# Substitutions in an antibody Fv designed against ClpS

Target, the Clp protease adapter protein ClpS from Micrococcales: MTAMPDVLSSPEIRESTEKAWRLIVWNDPVNLMSYVSYVFRSYFGFSPEKADKLMLQVHHDGFCTVRSGAREAIESDVHAMHGFGLQATMTQEA

Starting Fv: VH: EVQLVQSGAEVKKPGESLKISCKGSGYDFADHFIGWVRQMPGKGLEWMGIIFIDISNTRYSPSFQGQVTISADKSITTAYLQWSSLKASDTAMYYCARMQFLGETAQFDLWGQGTLVTVSS VL: DIVMTQTPLSSPVTLGQPASISCRSSQSLLSLFDVDALSWLQQRPGQPPRLLIYEASDRFSGVPDRFSGSGAGTDFTLKISRVEAEDVGVYYCMQSLQMPYTFGGGTKVEIK

Predicted complex (target, then binder):
């Protein structure tokens, strides 16, 4: 039982010291509002109410922020948004 | 070390063009927003617009849409505010500020020192 | 546009006494994340603004604990528990719920 102390040194324990990143989804003239809402529901698993409110913010403000996370996770989200035909970038949080 | 440094004060005549600058240092400039804020003499603060540096996406306050141009050159970590033809009513202090997400909301957490623009005949 | 109304316009205060500044918005500032998109800025004479409070009540890094924010929805308050000489300046509330981002008209705090 003494051979298991190494689990405590996993990279996940240290991730909390790095700054998080935030996904930004931008408005564009090509995509319908209903399609944007669909992507928010299907990829992120948001409720219809949250997806629609975020879509309305994209329409009104020209962008919304969607979620935050580790750099690699948000980079993956940006790639996925591009695969859906949406414009997306990422910003470093404070 | 983290700072925004703006170009110096300007004295101009109506009809002249002007481009003022805001240079960021000490952080990853390209991955952030820069906003511009006007303060007319003896008055409060007015949000003019923002730019996301990496892709140069801009959004303007309706009051300033078509009146100014916000731009950036990420290779020299600099954002710009530009007029094609100044008016006397453009006399004001102009601040740039970085927008960051603190908790769940956007905040202007870092401000430049300001650029005083005086436009008089 | 969301209209932000501050009172009072001016707040002369004796050193060491409290100050209280009110900000009212024309519509609720409650976001989809159940936080109010309301911040407070301080502008000392001759200086740029600086962030004091975000999300109605959270102090920004380096801000003394004599500054506190409270309120929700449409009604917000900034309090300075004991005014010091360095607290002289103009205080602004700002909403970042939706564009255009808008500021209150400002409240001047000065020593009497």
């Amino acid at each position: 039982m003494t051979a298991m102390p190494d689990v405590l040194s996993s990279p996940e324990i240290r991730e909390s010291t790095e700054k998080a990143w935030r996904l930004i989804v931008w408005n564009d003239p090509v995509n319908l509002m209903s399609y944007v809402s669909y992507v928010f529901r299907s990829y992120f698993g948001f409720s219809p109410e949250k997806a629609d409110k975020l879509m309305l913010q994209v329409h009104h403000d020209g962008f919304c922020t969607v979620r935050s996370g580790a750099r690699e996770a948000i980079e993956s989200d940006v790639h996925a948004m591009h695969g859906f035909g949406l414009q997306a970038t990422m910003t470093q949080e404070a | 070390e983290v700072q925004l440094v703006q170009s110096g004060a300007e004295v101009k005549k109506p009809g002249e063009s002007l481009k003022i600058s805001c240079k960021g240092s000490g952080y990853d400039f390209a991955d952030h927003f820069i906003g511009w804020v006007r303060q007319m003499p003896g008055k409060g603060l007015e949000w003019m617009g923002i730019i996301f540096i990496d892709i140069s996406n801009t959004r303007y306050s309706p009051s300033f849409q078509g009146q100014v141009t916000i731009s950036a050159d990420k290779s020299i970590t600099t954002a710009y505010l530009q007029w094609s033809s100044l008016k006397a009513s453009d006399t004001a202090m102009y601040y740039c500020a970085r927008m960051q997400f603190l908790g769940e909301t956007a905040q202007f957490d870092l401000w430049g020192q300001g650029t005083l623009v005086t436009v008089s005949s | 546009d969301i209209v932000m109304t501050q009172t009072p316009l001016s707040s002369p205060v004796t050193l060491g006494q409290p100050a209280s500044i009110s900000c009212r918005s024309s519509q609720s500032l409650l976001s989809l994340f159940d936080v109010d998109a309301l911040s407070w800025l301080q502008q000392r004479p001759g200086q740029p603004p600086r962030l004091l409070i975000y999300e109605a009540s959270d102090r920004f890094s380096g801000v003394p604990d004599r500054f506190s924010g409270s309120g929700a929805g449409t009604d917000f308050t900034l309090k300075i528990s004991r005014v010091e000489a360095e607290d002289v300046g103009v205080y602004y509330c700002m909403q970042s719920l939706q564009m255009p981002y808008t500021f209150g008209g400002g409240t001047k705090v000065e020593i009497k």

Binder residues are marked HC (heavy chain) or LC (light chain), and numbering is sequential along each chain. All structures and binding effects here are computed, not measured.

The site centres on target strands bearing R22, I24, W26, F63, T65 and T89 to Q92, met mainly by the HC. The LC reaches helical target residues, including K53, L54, H60 and D61.

## Step 1: HC F52Q

Problem. HC F52, in CDR-H2, rests against target I24, W26, T89 and T91. For predicted binding, is F52Q an improvement or a regression over the starting design?

Solution. A large regression. The variant cannot be placed on the target with confidence. Flexible, polar glutamine probably cannot replace a ring covering this largely nonpolar patch.

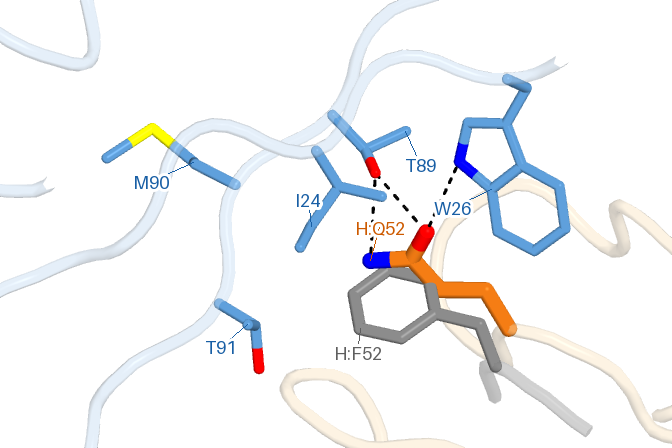
HC F52Q beside target I24, W26, T89 and T91, with the old side chain gray, the new one orange and target residues blue. In every panel, a dashed line is a polar contact in that particular model; a bond that most other predictions lack is treated as absent in the text.

## Step 2: HC N57H

Problem. HC N57, also in CDR-H2, lies against target W26. Is predicted binding lost with N57H?

Solution. Yes, it declines. Histidine still meets target W26, so the contacts leave the decline unexplained.

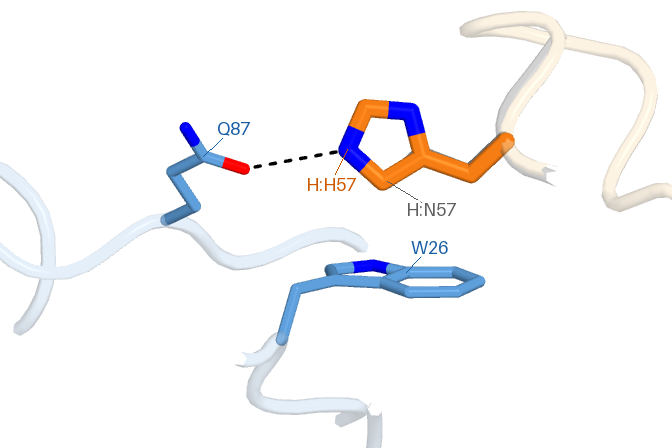
HC N57H with target W26 and Q87.

## Step 3: LC L97Q

Problem. LC L97, in CDR-L3, only grazes target Q57 and D61. Predict the consequence of L97Q for target engagement.

Solution. Probably stronger engagement, and this variant becomes the running best. Glutamine grazes the same two residues, so no new contact explains the gain. An amide may simply suit this polar rim better than leucine does.

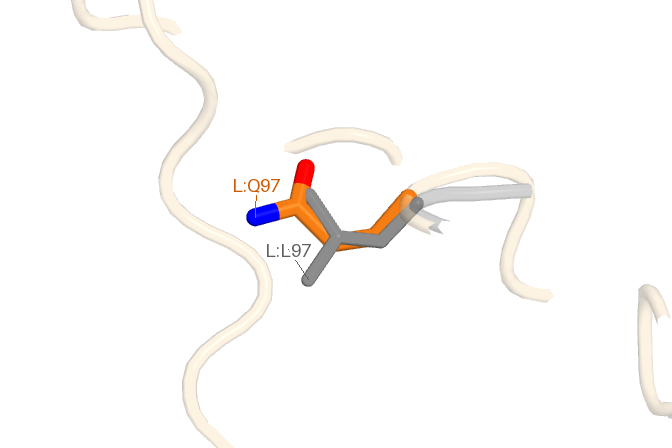
LC L97Q, with no target residue near enough to draw.

## Step 4: HC H32T

Problem. HC H32, in CDR-H1, leans on target Q92 and hydrogen-bonds to its backbone. Is H32T a predicted improvement or regression in binding over the running best?

Solution. A large regression, with no reliable bound arrangement. Threonine can form hydrogen bonds, but is probably too short to reach that backbone or reproduce the ring's packing.

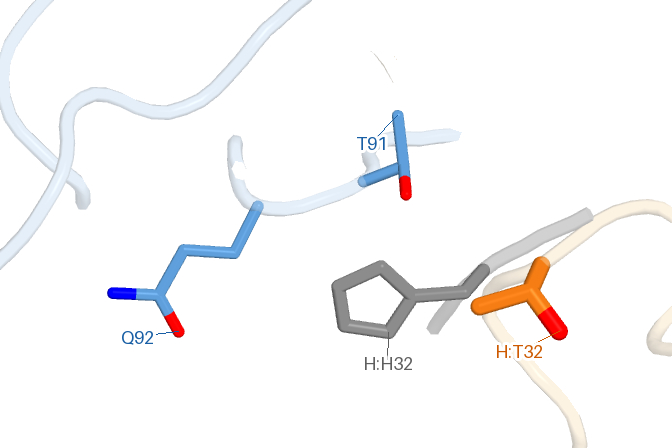
HC H32T with target T91 and Q92.

## Step 5: HC F101S + LC Q97Y

Problem. HC F101, in CDR-H3, sits against target R22, T65 and T91, while LC Q97 skims target Q57 and D61. Is modelled binding lost with HC F101S + LC Q97Y?

Solution. Yes, it falls sharply, and the Fv's placement becomes uncertain. Serine could leave a gap where the ring was, but tyrosine's effect at the rim cannot be separated from that.

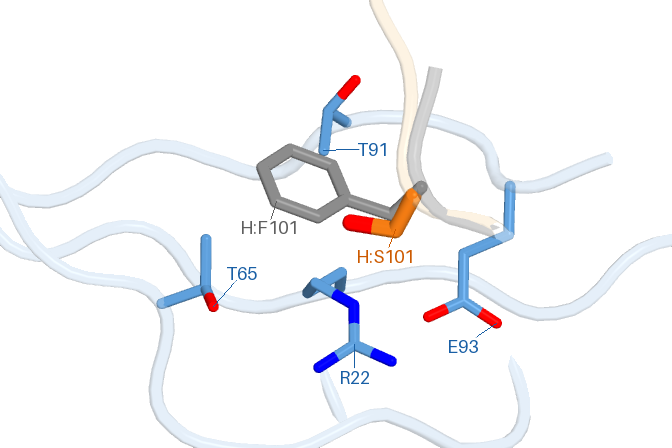
HC F101S, laid onto the earlier design's pose, with target R22, T65, T91 and E93.

## Step 6: HC N57A + LC M99Y

Problem. HC N57 touches target W26. LC M99, in CDR-L3, contacts target D61 and F63, and its backbone hydrogen-bonds to that aspartate. Predict how HC N57A + LC M99Y affects engagement.

Solution. Probably much weaker engagement, and no dependable complex emerges. Alanine may sacrifice packing, or rigid tyrosine may fit poorly where methionine can bend; either or both could be responsible.

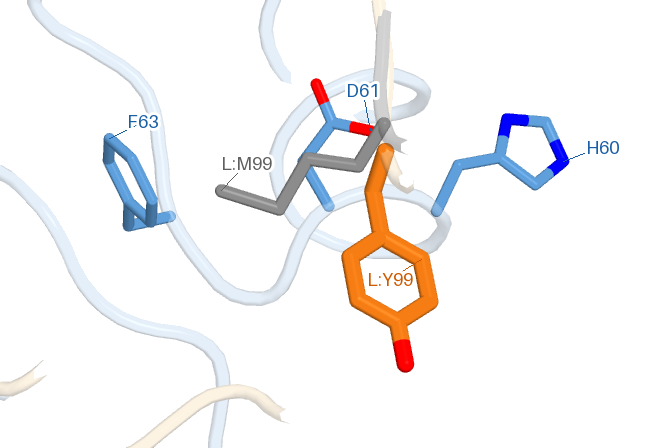
LC M99Y with target H60, D61 and F63.

## Step 7: LC L32V

Problem. LC L32, in CDR-L1, meets K53 and L54 on a target helix. In computed binding, is L32V an improvement or a regression?

Solution. An improvement, so it joins LC L97Q in the running best. Valine keeps both contacts and adds target K50. The shorter hydrophobic side chain may let the loop settle more closely against the helix.

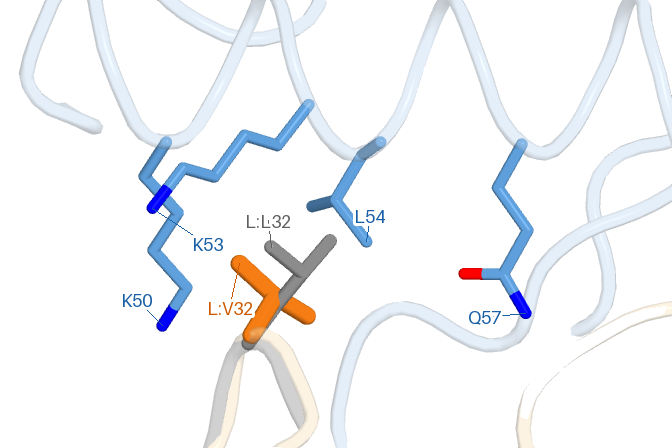
LC L32V with target K50, K53, L54 and Q57.

## Step 8: LC Y101A

Problem. LC Y101, in CDR-L3, only brushes target F63. Is binding expected to be lost with Y101A?

Solution. Yes, predicted binding declines. Alanine makes no lasting target contact, and LC F33 leaves target K50, although HC F101 gains a hydrogen bond between its backbone and that of target A94. The tyrosine may matter mainly as a support for neighbouring loops.

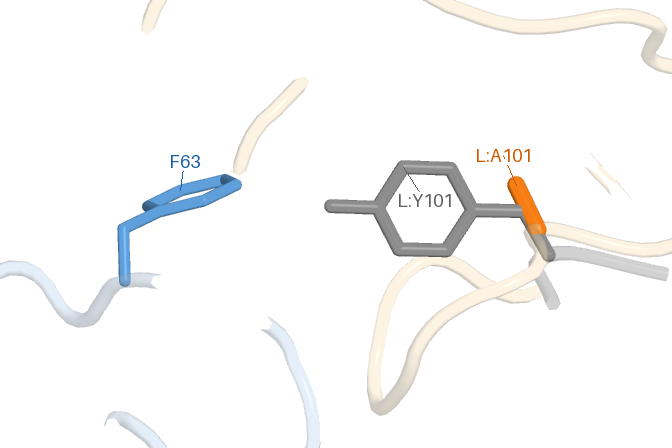
LC Y101A with target F63.

## Step 9: LC F33Y

Problem. LC F33, in CDR-L1, lies against target K50 and V66. Predict the consequence of F33Y for engagement.

Solution. Probably weaker engagement. Tyrosine hydrogen-bonds to the backbone of target T65 and V66, but packing is lost between HC H32 and target Q92, and between LC V32 and target L54. Accommodating the hydroxyl may cost more than its bonds return.

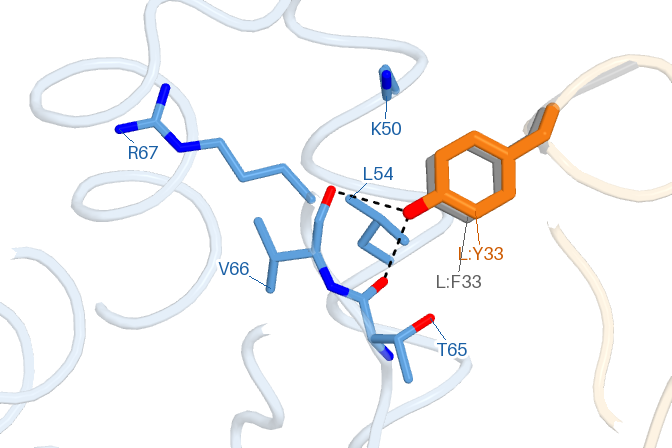
LC F33Y with target K50, L54, T65 and V66.

## Step 10: HC E104S

Problem. HC E104, in CDR-H3, forms a salt bridge with target R22. For modelled binding, is E104S an improvement or a regression?

Solution. A regression. Serine hardly reaches the arginine, and LC F33 loses contact with target K50. Removing the charge pair is the likeliest cause.

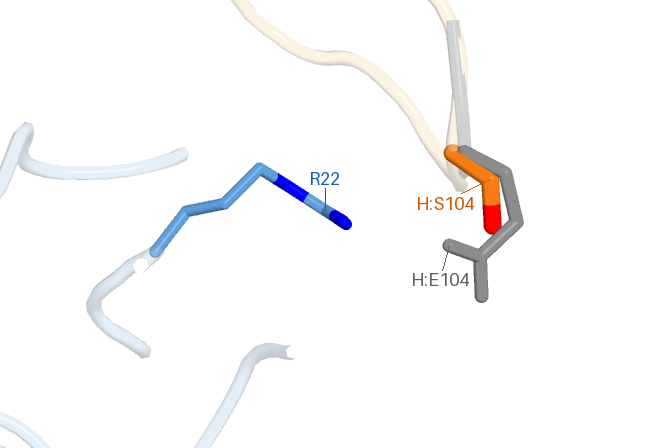
HC E104S with target R22.

## Step 11: HC F101H + HC L102A

Problem. HC F101 covers target R22, T65 and T91, and neighbouring HC L102 touches target A94. Is predicted binding lost with F101H + L102A?

Solution. Yes, it drops steeply. Histidine keeps target R22 and T65 but not T91, and alanine has no steady partner. The Fv shifts: HC D31 loses its backbone hydrogen bond with target Q92, HC H32 stops packing there, and HC R59 leaves target W26. Reduced hydrophobic bulk may unseat CDR-H3, though neither substitution can be singled out.

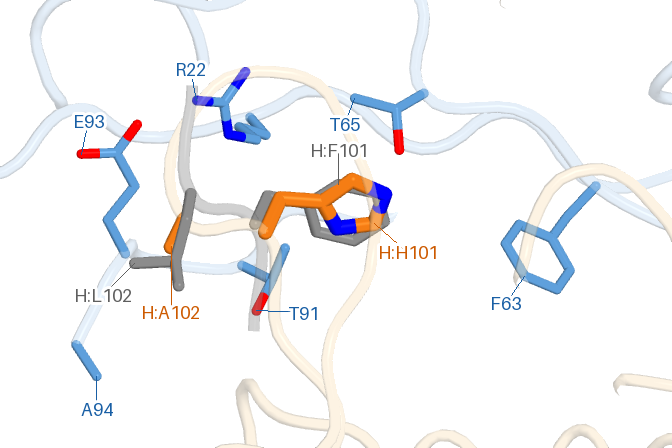
HC F101H + HC L102A with target R22, T65, T91 and A94.

## Step 12: HC R59Y + HC F101Q

Problem. HC R59, in CDR-H2, contacts target W26 and G62 and hydrogen-bonds to the backbone of target D61 and G62. HC F101 rests on target R22, T65 and T91. Predict how R59Y + F101Q affects engagement.

Solution. Probably far weaker engagement, with no trustworthy placement. Losing arginine's hydrogen-bond donors, phenylalanine's flat face, or both could account for it.

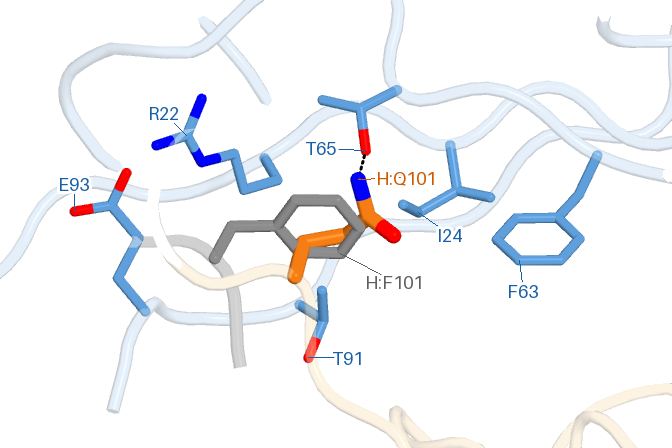
HC F101Q with target R22, I24, F63, T65 and T91.

## Step 13: HC F52R

Problem. HC F52 spans target I24, W26, T89 and T91. Is F52R an improvement or a regression in predicted binding?

Solution. A large regression, leaving the bound geometry unresolved. Arginine can stack on tryptophan, yet it fares as glutamine does, suggesting that this patch prefers a nonpolar partner.

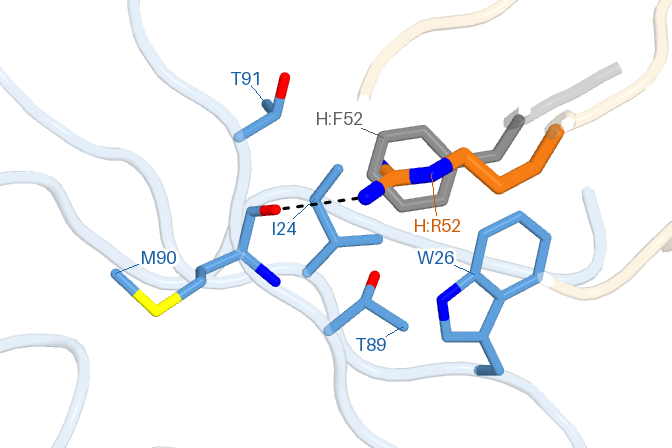
HC F52R with target I24, W26, T89 and T91.

## Step 14: HC E104D + LC M99I

Problem. HC E104 pairs with target R22. LC M99 touches target D61 and F63, hydrogen-bonding to the former through its own backbone. Is computed binding lost with HC E104D + LC M99I?

Solution. No, a gain is predicted, and both substitutions enter the running best. Aspartate keeps the salt bridge. Isoleucine retains both interactions with target D61 but drops F63, while LC F33 leaves target K50. The contacts do not explain the gain; shorter, less flexible side chains may cost less to hold in place, but neither earns the credit alone.

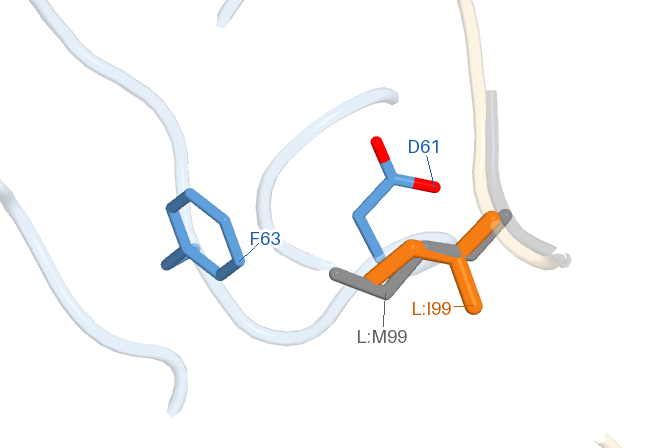
LC M99I with target D61 and F63.

## Step 15: HC F101Y

Problem. HC F101 contacts target R22, T65 and T91, and now shares a backbone hydrogen bond with target A94. Predict the consequence of F101Y for engagement.

Solution. Probably little or no change, so the running best keeps phenylalanine. Tyrosine preserves the packing without the backbone bond, suggesting that the shared aromatic ring matters most.

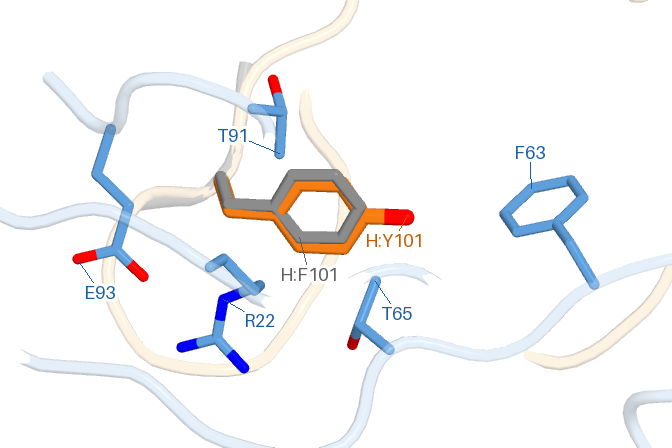
HC F101Y with target R22, F63, T65, T91 and E93.

## Step 16: HC N57W + LC I99Y

Problem. HC N57 meets target W26, while LC I99 contacts target D61 and offers it a backbone hydrogen bond. For predicted binding, is HC N57W + LC I99Y an improvement or a regression?

Solution. A large regression. Tryptophan reaches target W26, G62 and F63, and tyrosine keeps both interactions with target D61. However, HC I50 and HC R59 lose their packing against target F63 and G62 respectively, and HC D31 loses its backbone bond with target Q92. Tryptophan may displace its neighbours, but LC Y99 also appears in step 6 and remains a suspect.

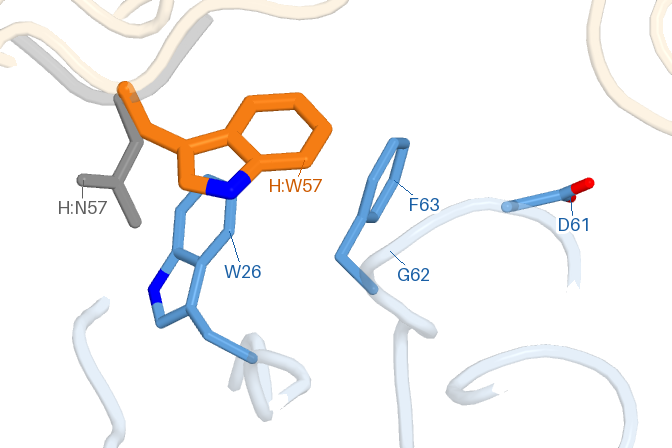
HC N57W with target W26, D61, G62 and F63.

## Step 17: LC V35T

Problem. LC V35, in CDR-L1, has no persistent contact with the target. Is modelled binding lost with V35T?

Solution. No, it is roughly preserved, and the running best stays unchanged. Threonine resembles valine in shape and likewise lacks a steady target contact, which probably explains the tie.

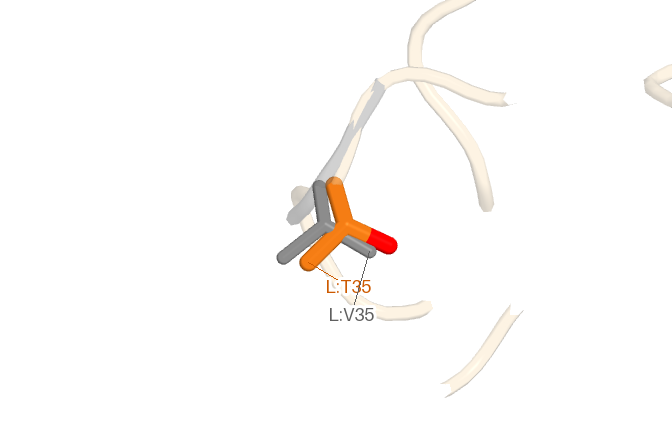
LC V35T, with no target residue close enough to show.

## The resulting design and what ClpS wants

The overall best carries HC E104D + LC L32V + LC L97Q + LC M99I. It is predicted to bind far better than the start, with a confidently modelled interface.

Final Fv: VH: EVQLVQSGAEVKKPGESLKISCKGSGYDFADHFIGWVRQMPGKGLEWMGIIFIDISNTRYSPSFQGQVTISADKSITTAYLQWSSLKASDTAMYYCARMQFLGDTAQFDLWGQGTLVTVSS VL: DIVMTQTPLSSPVTLGQPASISCRSSQSLLSVFDVDALSWLQQRPGQPPRLLIYEASDRFSGVPDRFSGSGAGTDFTLKISRVEAEDVGVYYCMQSQQIPYTFGGGTKVEIK

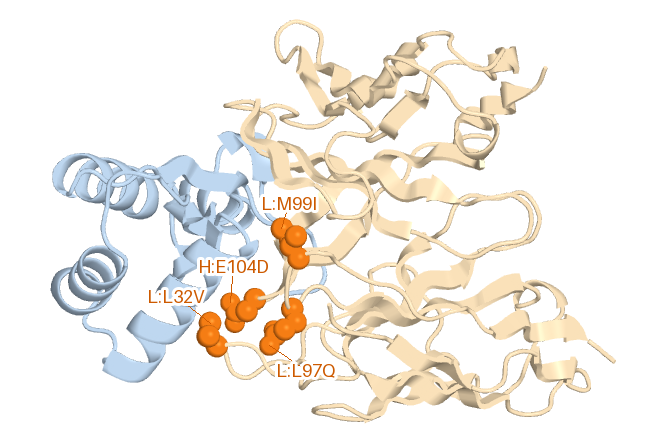
The whole final complex, with the target pale blue, the binder pale orange and side chains that differ from the start as orange spheres.

The predictions favor aromatic rings over the target's strands: phenylalanine at HC 52, and phenylalanine or tyrosine at HC 101. HC F33, I50 and I55 add nonpolar packing, though they go untested. Around this core, the favored design has histidine at HC 32 reaching the target Q92 backbone, an acid at HC 104 facing target R22, and HC R59 bonding to the backbone of target D61 and G62.

On the LC, the predictions favor compact valine at 32, polar glutamine at 97 and, together with HC D104, isoleucine at 99. They also favor keeping LC F33, LC Y101 and HC N57. They argue against polar or charged replacements at HC 52, and against bulky aromatics at HC 57 and LC 99 together. Added contacts bring no predicted benefit in steps 9 and 16, where established ones are lost in exchange.